The target, a GxxExxY protein from Hyphomicrobiales: MSEVQDIIRLLQSRRFSLTNEKKLQAEIEVELTAFGIEHEREYRLGAGSIIDFLVKDSIGAEIKLKGSKLNIFRQVERYTGFDEIKRLILVTNVPMGMPPLVNGKPVYVVNLAKAWL

The starting design, an 84-residue minibinder: NNEEEKRENEEIINTLMSFALRVAEKNREAIRKGEMTLEELLKMVDASLLRVLDGEDDPEFIREYLKKIEEVKDKIREMIKEDQ

The predicted pose of the binder on its target:
């Protein structure tokens, strides 16, 4: 099982607060640390782009609890354009999917709202 | 608000269709070399765009989006035909 699938399984196995992005980011960081998963928070990619997490130096993770589908897709497209990002996890409660490859990079959508339905 | 929602839907749909055209453009050389067929490209684009509908529950958006997928596939066919 890939490192990405381990991260996704962790995210889906926990009940996170979905009311505030900063609180959710903090809760996810606690879980990554507890499971010994190497990560950097608020990682600067350049050109003014900051991603919420860079996991294992190659897996970007971005949390979006608010925003239009358009804005979210444009952010996914922006982040997948950076060489540091080999794969991207979008953690969201917005009812949307993504193309499985964006800029040639695998993109995974984790919808935390579905965990409670 | 209905008119604003329609404009937002049109914008995201057009953005995704432009994305699909960029995917096709990047694969033109592979098709010229015989490394990929037009049918393989069309299947890939179709499958990729359909993934966007995961979790979508607005039937008007779904209907318009599916219509636009067929239209962009026609544009891709024409793009590749010009290379032949």
């Amino acid at each position: 099982m890939s490192e990405v699938q381990d991260i996704i399984r962790l995210l889906q196995s926990r009940r996170f607060s979905l009311t505030n992005e900063k609180k959710l980011q903090a809760e996810i960081e606690v879980e990554l640390t507890a499971f010994g998963i190497e990560h950097e928070r608020e990682y600067r990619l350049g050109a003014g782009s900051i991603i919420d997490f860079l996991v294992k130096d190659s897996i970007g993770a971005e949390i979006k609890l608010k925003g239009s589908k358009l804005n979210i897709f444009r952010q996914v497209e922006r982040y997948t354009g950076f060489d540091e990002i080999k794969r991207l996890i979008l953690v969201t409660n917005v009812p949307m999917g993504m193309p499985p490859l964006v800029n040639g990079k695998p993109v995974y959508v984790v919808n935390l709202a579905k965990a409670w339905l | 608000n209905n008119e604003e929602e329609k404009r937002e839907n049109e914008e995201i749909i057009n953005t995704l269709m432009s994305f699909a055209l960029r995917v096709a453009e990047k694969n033109r050389e592979a098709i010229r070399k015989g490394e990929m067929t037009l049918e393989e490209l069309l299947k890939m684009v179709d499958a990729s765009l359909l993934r966007v509908l995961d979790g979508e529950d607005d039937p008007e958006f779904i209907r318009e989006y599916l219509k636009k997928i067929e239209e962009v596939k026609d544009k891709i066919r024409e793009m590749i035909k010009e290379d032949q």

The site has two parts: a target helix carrying Lys69, Leu70, Phe73, Arg74 and Glu77, and a largely nonpolar loop from Pro95 to Asn103. The binder's first helix lays Ile12, Thr15, Leu16 and Phe19 over Leu70 and Phe73, flanked by salt bridges from Glu11 and Arg22. The end of its second helix meets the target loop. Below, residues numbered 69 and up are the target's, and lower numbers are the binder's. All structures and outcomes here are computed predictions, not laboratory measurements.

The first candidate puts leucine in place of Glu11, and predicted binding is reduced. Leucine still rests against the target's Leu70 but cannot form glutamate's salt bridge with Arg74. The binder's Arg22 also loses its bridge to Glu77, so poorer charge pairing along this helix may be the cost.

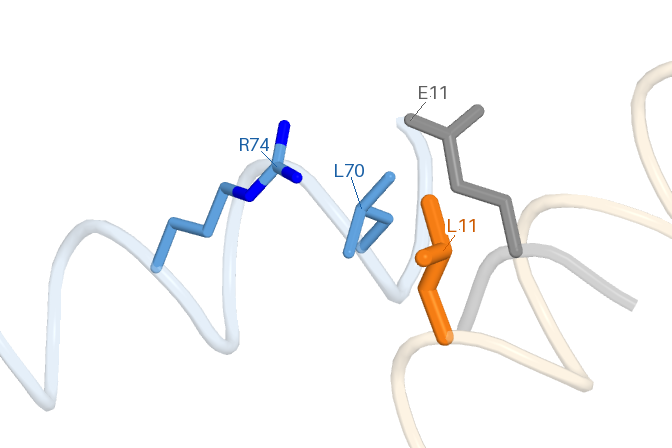
Leucine in place of Glu11 near Leu70 and Arg74, with the old side chain gray, the new one orange and target residues blue. Dashes in these pictures mark polar contacts in a single prediction; the description keeps to bonds found in a majority of the models.

Isoleucine in place of Arg51, on the second helix, is expected to hurt badly. Arginine lies against the target's Pro100, whereas isoleucine only grazes Gly97, Met98 and Pro99, and the neighboring Val52 loses Met98. A short, branched side chain probably lacks the reach this position needs.

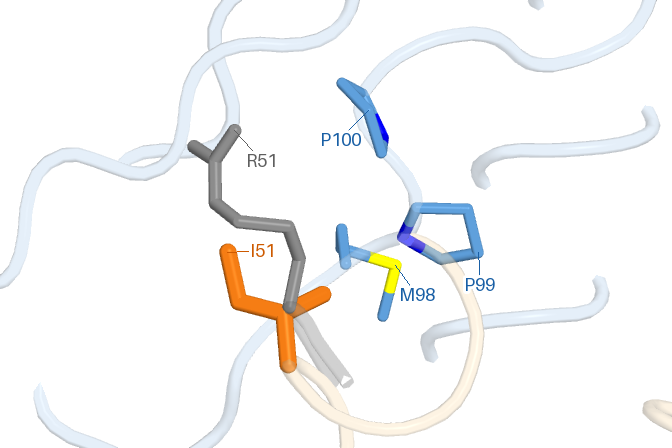
Isoleucine in place of Arg51, with the target's Met98, Pro99 and Pro100.

With leucine in place of Ile12 and proline in place of Thr15, the binder is predicted to bind far more weakly. Position 12 keeps the target's Lys69 but loses Leu70, position 15 trades Phe73 for Arg74, and Glu11 loses its contacts. Proline tends to disrupt helices, making it the likelier culprit, but the mutations are not tested separately.

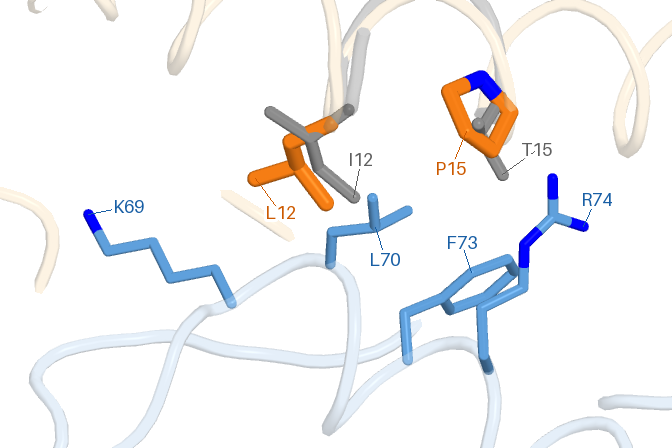
Leucine in place of Ile12 and proline in place of Thr15, by the target's Lys69, Leu70, Phe73 and Arg74.

Glycine in place of Val52, together with serine in place of Glu56, has a strongly negative predicted effect. No reliable bound arrangement emerges, so only the old contacts can be read. Val52 sits against the target's Met98 and Pro99 and makes a backbone hydrogen bond to Gly97, while Glu56 pairs with Lys69. Trimming both plausibly unmoors this end of the binder.

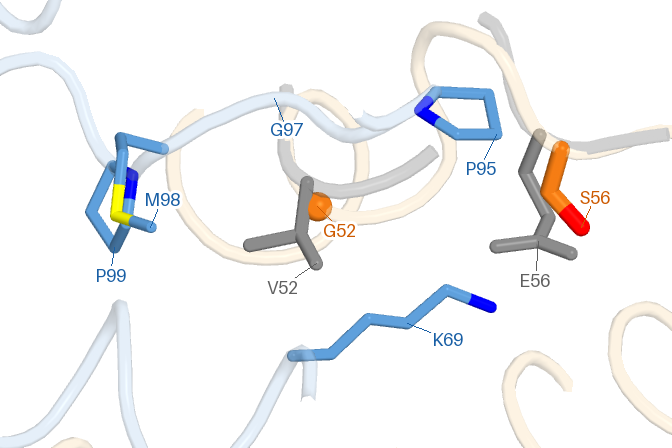
Glycine in place of Val52 and serine in place of Glu56, overlaid on the earlier pose with the target's Lys69, Gly97, Met98 and Pro99.

Arginine in place of Leu16 and valine in place of Arg51 are predicted to impair binding severely. Again the binder cannot be placed with confidence. The pair puts a charge where leucine covered the target's Phe73 and shortens the side chain that reached Pro100; either could be responsible.

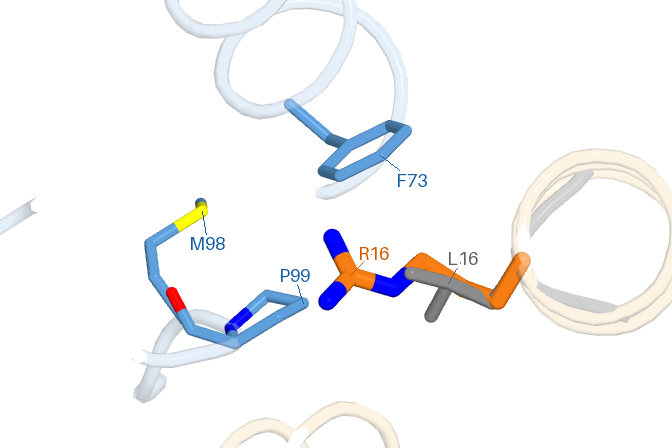
Arginine in place of Leu16, overlaid on the earlier pose with the target's Phe73, Met98 and Pro99.

Tryptophan in place of Leu16 sharply reduces predicted binding. The indole keeps the target's Phe73 and adds Met98 and Pro99, but the binder's Phe19 loses Val102. A large ring here may crowd its neighbors, so touching more of the target need not mean fitting better.

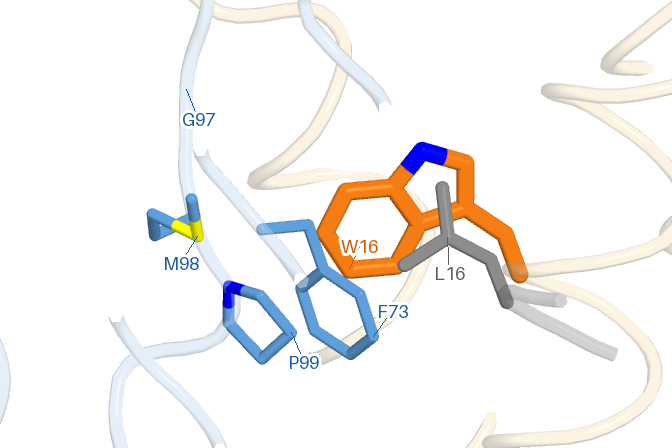
Tryptophan in place of Leu16, among the target's Phe73, Gly97, Met98 and Pro99.

Lysine in place of Arg51 plus proline in place of Gly55 leaves predicted binding essentially unchanged. Lysine, long and flexible like arginine, preserves the contact with the target's Pro100, while the proline makes no lasting contact. The binder's loop swaps partners in what looks like an even trade: Glu56 releases Lys69, Asp54 pairs with Lys114, and both touch Pro95. The starting design remains the best so far.

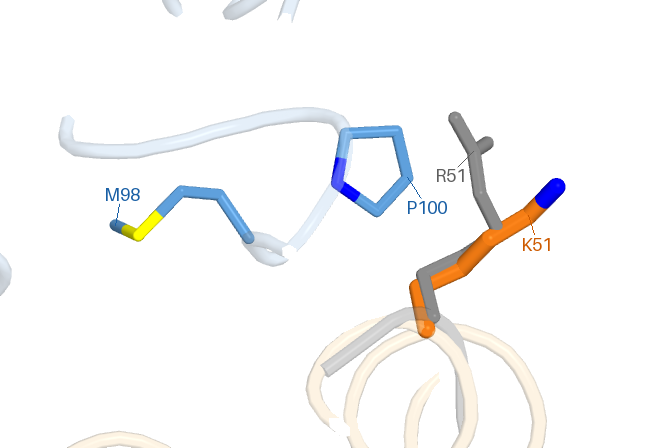
Lysine in place of Arg51, beside the target's Met98 and Pro100.

Tryptophan in place of Phe19 is predicted to improve binding. Like phenylalanine, it spans the target's Phe73 and Pro99, although the Val102 contact and Glu11's salt bridge both disappear. No new contact explains the gain; perhaps the broader ring better fills the space between the target's helix and loop. This becomes the best design so far.

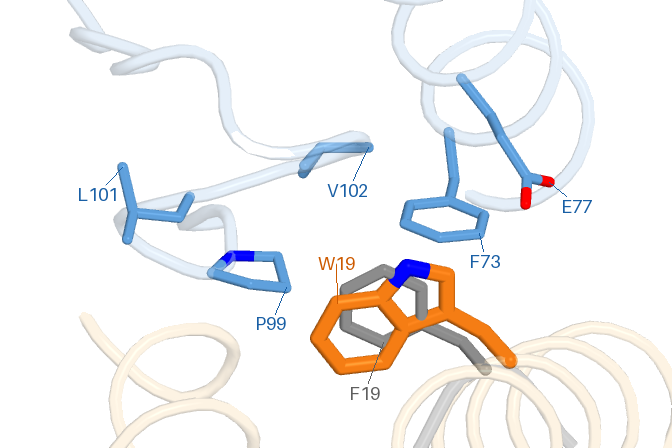
Tryptophan in place of Phe19, with the target's Phe73, Glu77, Pro99, Leu101 and Val102.

On that background, tyrosine in place of both Leu16 and Glu56 is expected to hurt. Tyr16 still meets the target's Phe73, and Tyr56 leans on Lys69 without the former charge pairing. Polar contacts appear elsewhere, but Arg51 leaves Pro100 and Val52 loses its hydrogen bond to Gly97, suggesting that the added bulk shifts the second helix.

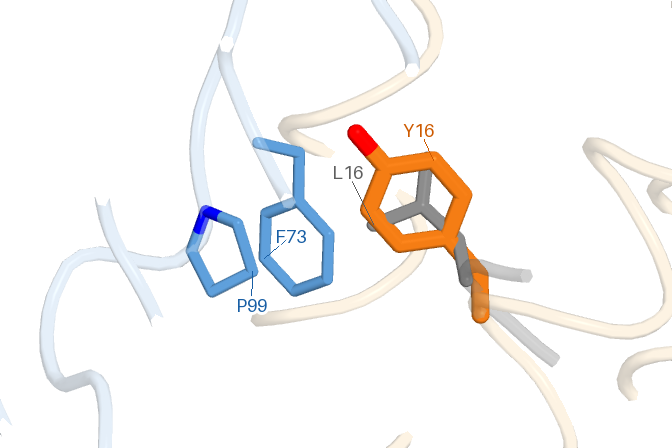
Tyrosine in place of Leu16, near the target's Phe73 and Pro99.

The predicted effect of tryptophan in place of Phe61, on the third helix, is strongly negative. Phenylalanine only brushes the target's Lys69, and tryptophan has no consistent target partner. Small shifts elsewhere, such as Thr15 leaving Leu70, do not explain so large a drop. The bigger ring might disturb the binder's own packing.

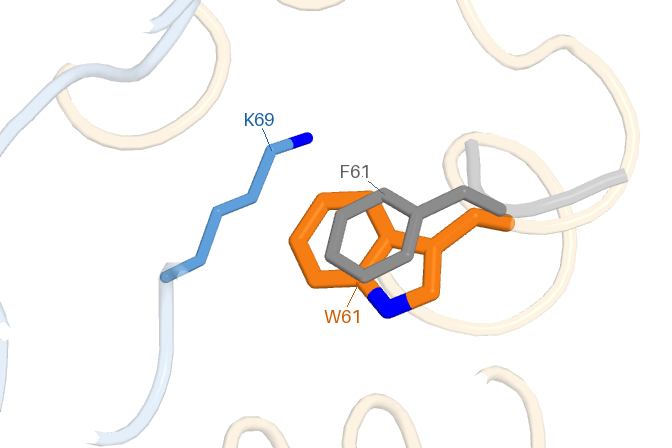
Tryptophan in place of Phe61, with the target's Lys69.

Tyrosine in place of Thr15 and threonine in place of Asp54 make little difference to predicted binding. Tyr15 keeps the target's Leu70 and Phe73, adds Arg74 and hydrogen-bonds to Glu77. However, Thr54 lacks aspartate's backbone hydrogen bond to Gly97, and Trp19 loses Phe73. Gains and losses seem to cancel, and the pair is not adopted here.

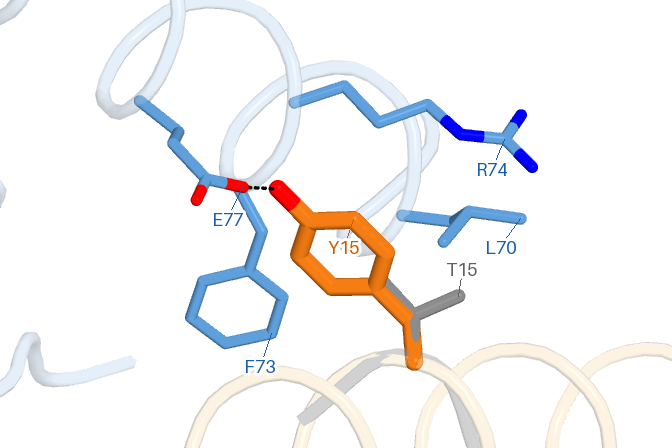
Tyrosine in place of Thr15, with the target's Leu70, Phe73, Arg74 and Glu77.

A candidate with valine in place of Leu16 and lysine in place of Arg51 is predicted to bind more tightly. Each keeps its target partner, Phe73 and Pro100 respectively. Around them, Trp19 gains a hydrogen bond to Glu77, Glu8 reaches Leu70 and Glu11 regains Arg74, while Thr15 leaves Leu70 and Phe73. The smaller valine may let the first helix settle differently, though neither mutation is isolated. Both join Trp19 in the best design so far.

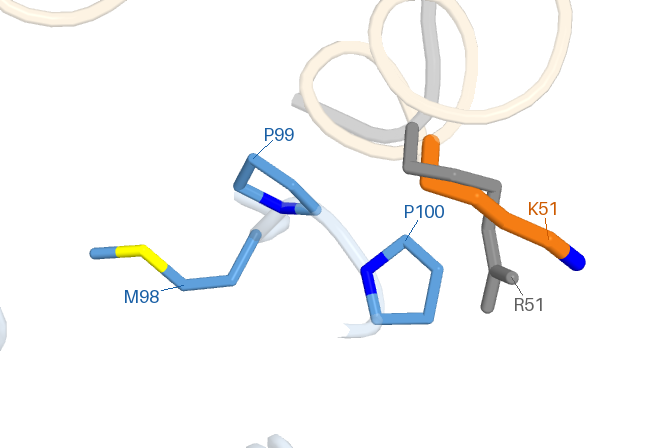
Lysine in place of Arg51, alongside the target's Met98, Pro99 and Pro100.

Threonine in place of Gly55 is predicted to impair binding greatly. Where glycine only skims the target, threonine contacts Pro95 and hydrogen-bonds to the backbone of Met96 and Gly97. Meanwhile the binder's Val52 and Asp54 lose their backbone bonds to Gly97, and Val52 loses contact with Phe73. The new side chain appears to displace a better arrangement.

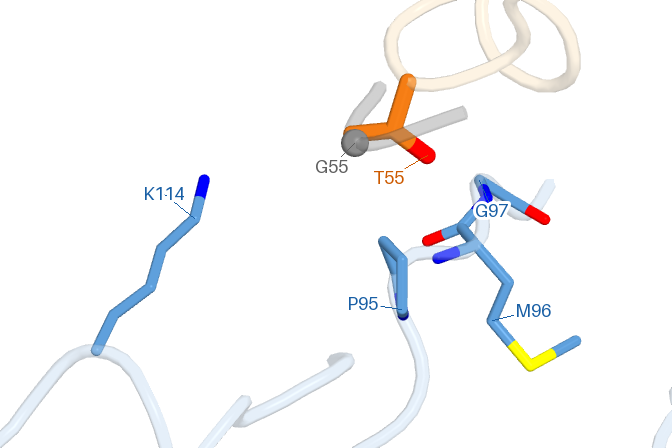
Threonine in place of Gly55, near the target's Pro95, Met96, Gly97 and Lys114.

With proline in place of Gly55 alone, predicted binding is about the same. Proline stays clear of the target. Asp54 exchanges its Gly97 bond for a salt bridge to Lys114, and Glu56 moves from Lys69 to Pro95. Val52 keeps its bond to Gly97, which may be why proline is tolerated where threonine is not. Glycine is retained.

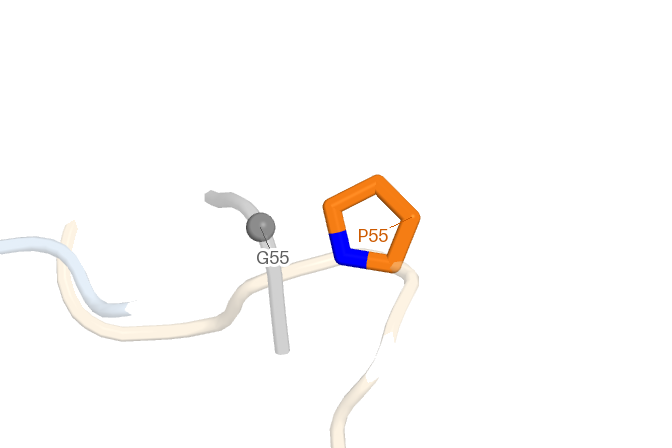
Proline in place of Gly55, with the old binder overlaid on the new pose.

Tyrosine in place of Thr15 and threonine in place of Asp54 return, now alongside Val16 and Lys51, and this time are expected to help. Thr15 has only a glancing contact with the target's Glu77 here, whereas tyrosine hydrogen-bonds to it and covers Leu70, Phe73 and Arg74. Thr54 again gives up the Gly97 bond, and Glu8 and Glu11 let go of the target helix. Trp19 now keeps Phe73, possibly because Val16 leaves room for both rings. Both mutations are carried forward.

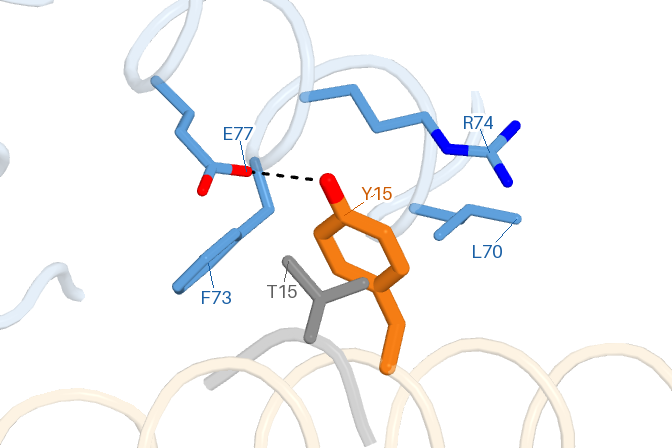
Tyrosine in place of Thr15, facing the target's Leu70, Phe73, Arg74 and Glu77.

Predicted binding is much reduced by tyrosine in place of Val16. Either residue touches the target's Phe73, but with tyrosine present the binder's Ile12 no longer does. As with the earlier aromatics at position 16, crowding is a reasonable inference.

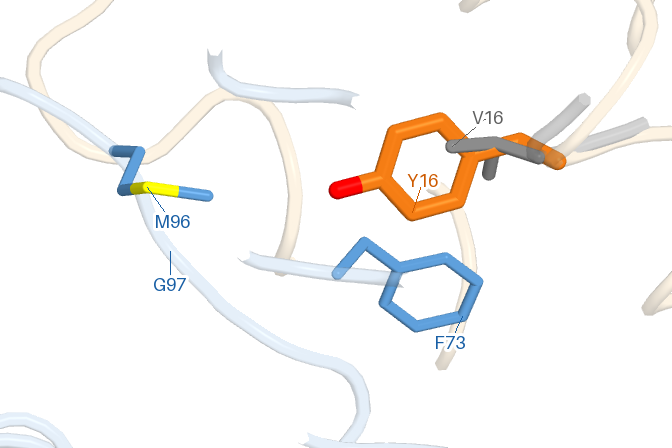
Tyrosine in place of Val16, with the target's Phe73, Met96 and Gly97.

Alanine in place of Val52, combined with methionine in place of Phe61, is expected to hurt greatly. The prediction yields no dependable complex. Alanine offers less surface than valine to the target's Met98 and Pro99, and replacing Phe61, which hardly reaches Lys69, could unsettle the binder's fold. Their effects cannot be separated.

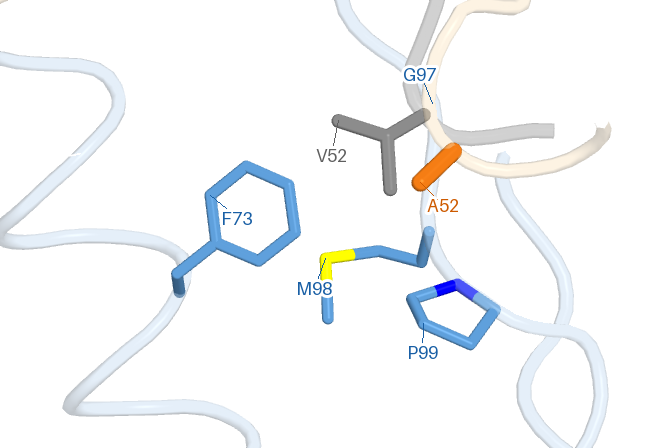
Alanine in place of Val52, overlaid on the earlier pose with the target's Phe73, Gly97, Met98 and Pro99.

The best design overall carries Tyr15, Val16, Trp19, Lys51 and Thr54. It has a confidently modelled interface and is predicted to bind far more tightly than the start.

Its sequence: NNEEEKRENEEIINYVMSWALRVAEKNREAIRKGEMTLEELLKMVDASLLKVLTGEDDPEFIREYLKKIEEVKDKIREMIKEDQ

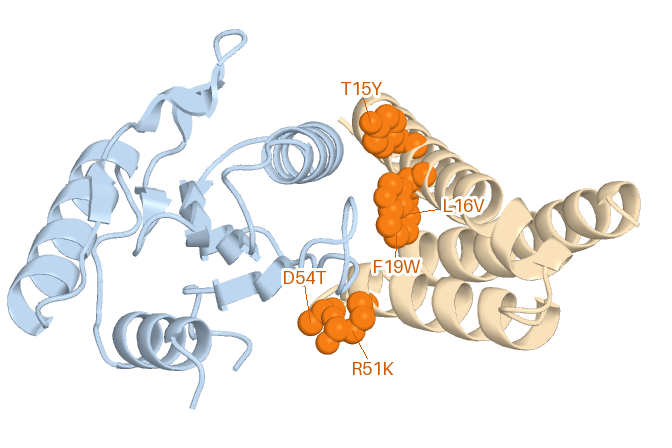
The final complex, with the target pale blue, the binder pale orange and side chains that differ from the start as orange spheres.

For this target, the predictions favor surrounding Phe73 with well-fitted side chains from the binder's first helix. That means isoleucine at 12, a tyrosine at 15 that also bonds to Glu77, a compact aliphatic residue at 16, and a tryptophan at 19 reaching across to Pro99. At the target loop, they favor a long lysine or arginine at 51 against Pro100, and valine at 52 against Met98 and Pro99, with its backbone bonded to Gly97. Salt bridges from Arg22 to Glu77 and from Glu56 to Lys69 line the edges, though the latter appears exchangeable.

The predictions disfavor aromatics at 16, leucine at 11, a short branched residue at 51, threonine at 55 and tryptophan at 61. Proline at 15, arginine at 16 and smaller residues at 52 also look risky, though each appears only with a second mutation. Context matters too: a pair that is predicted to be neutral on one background can be favored once its neighbors change.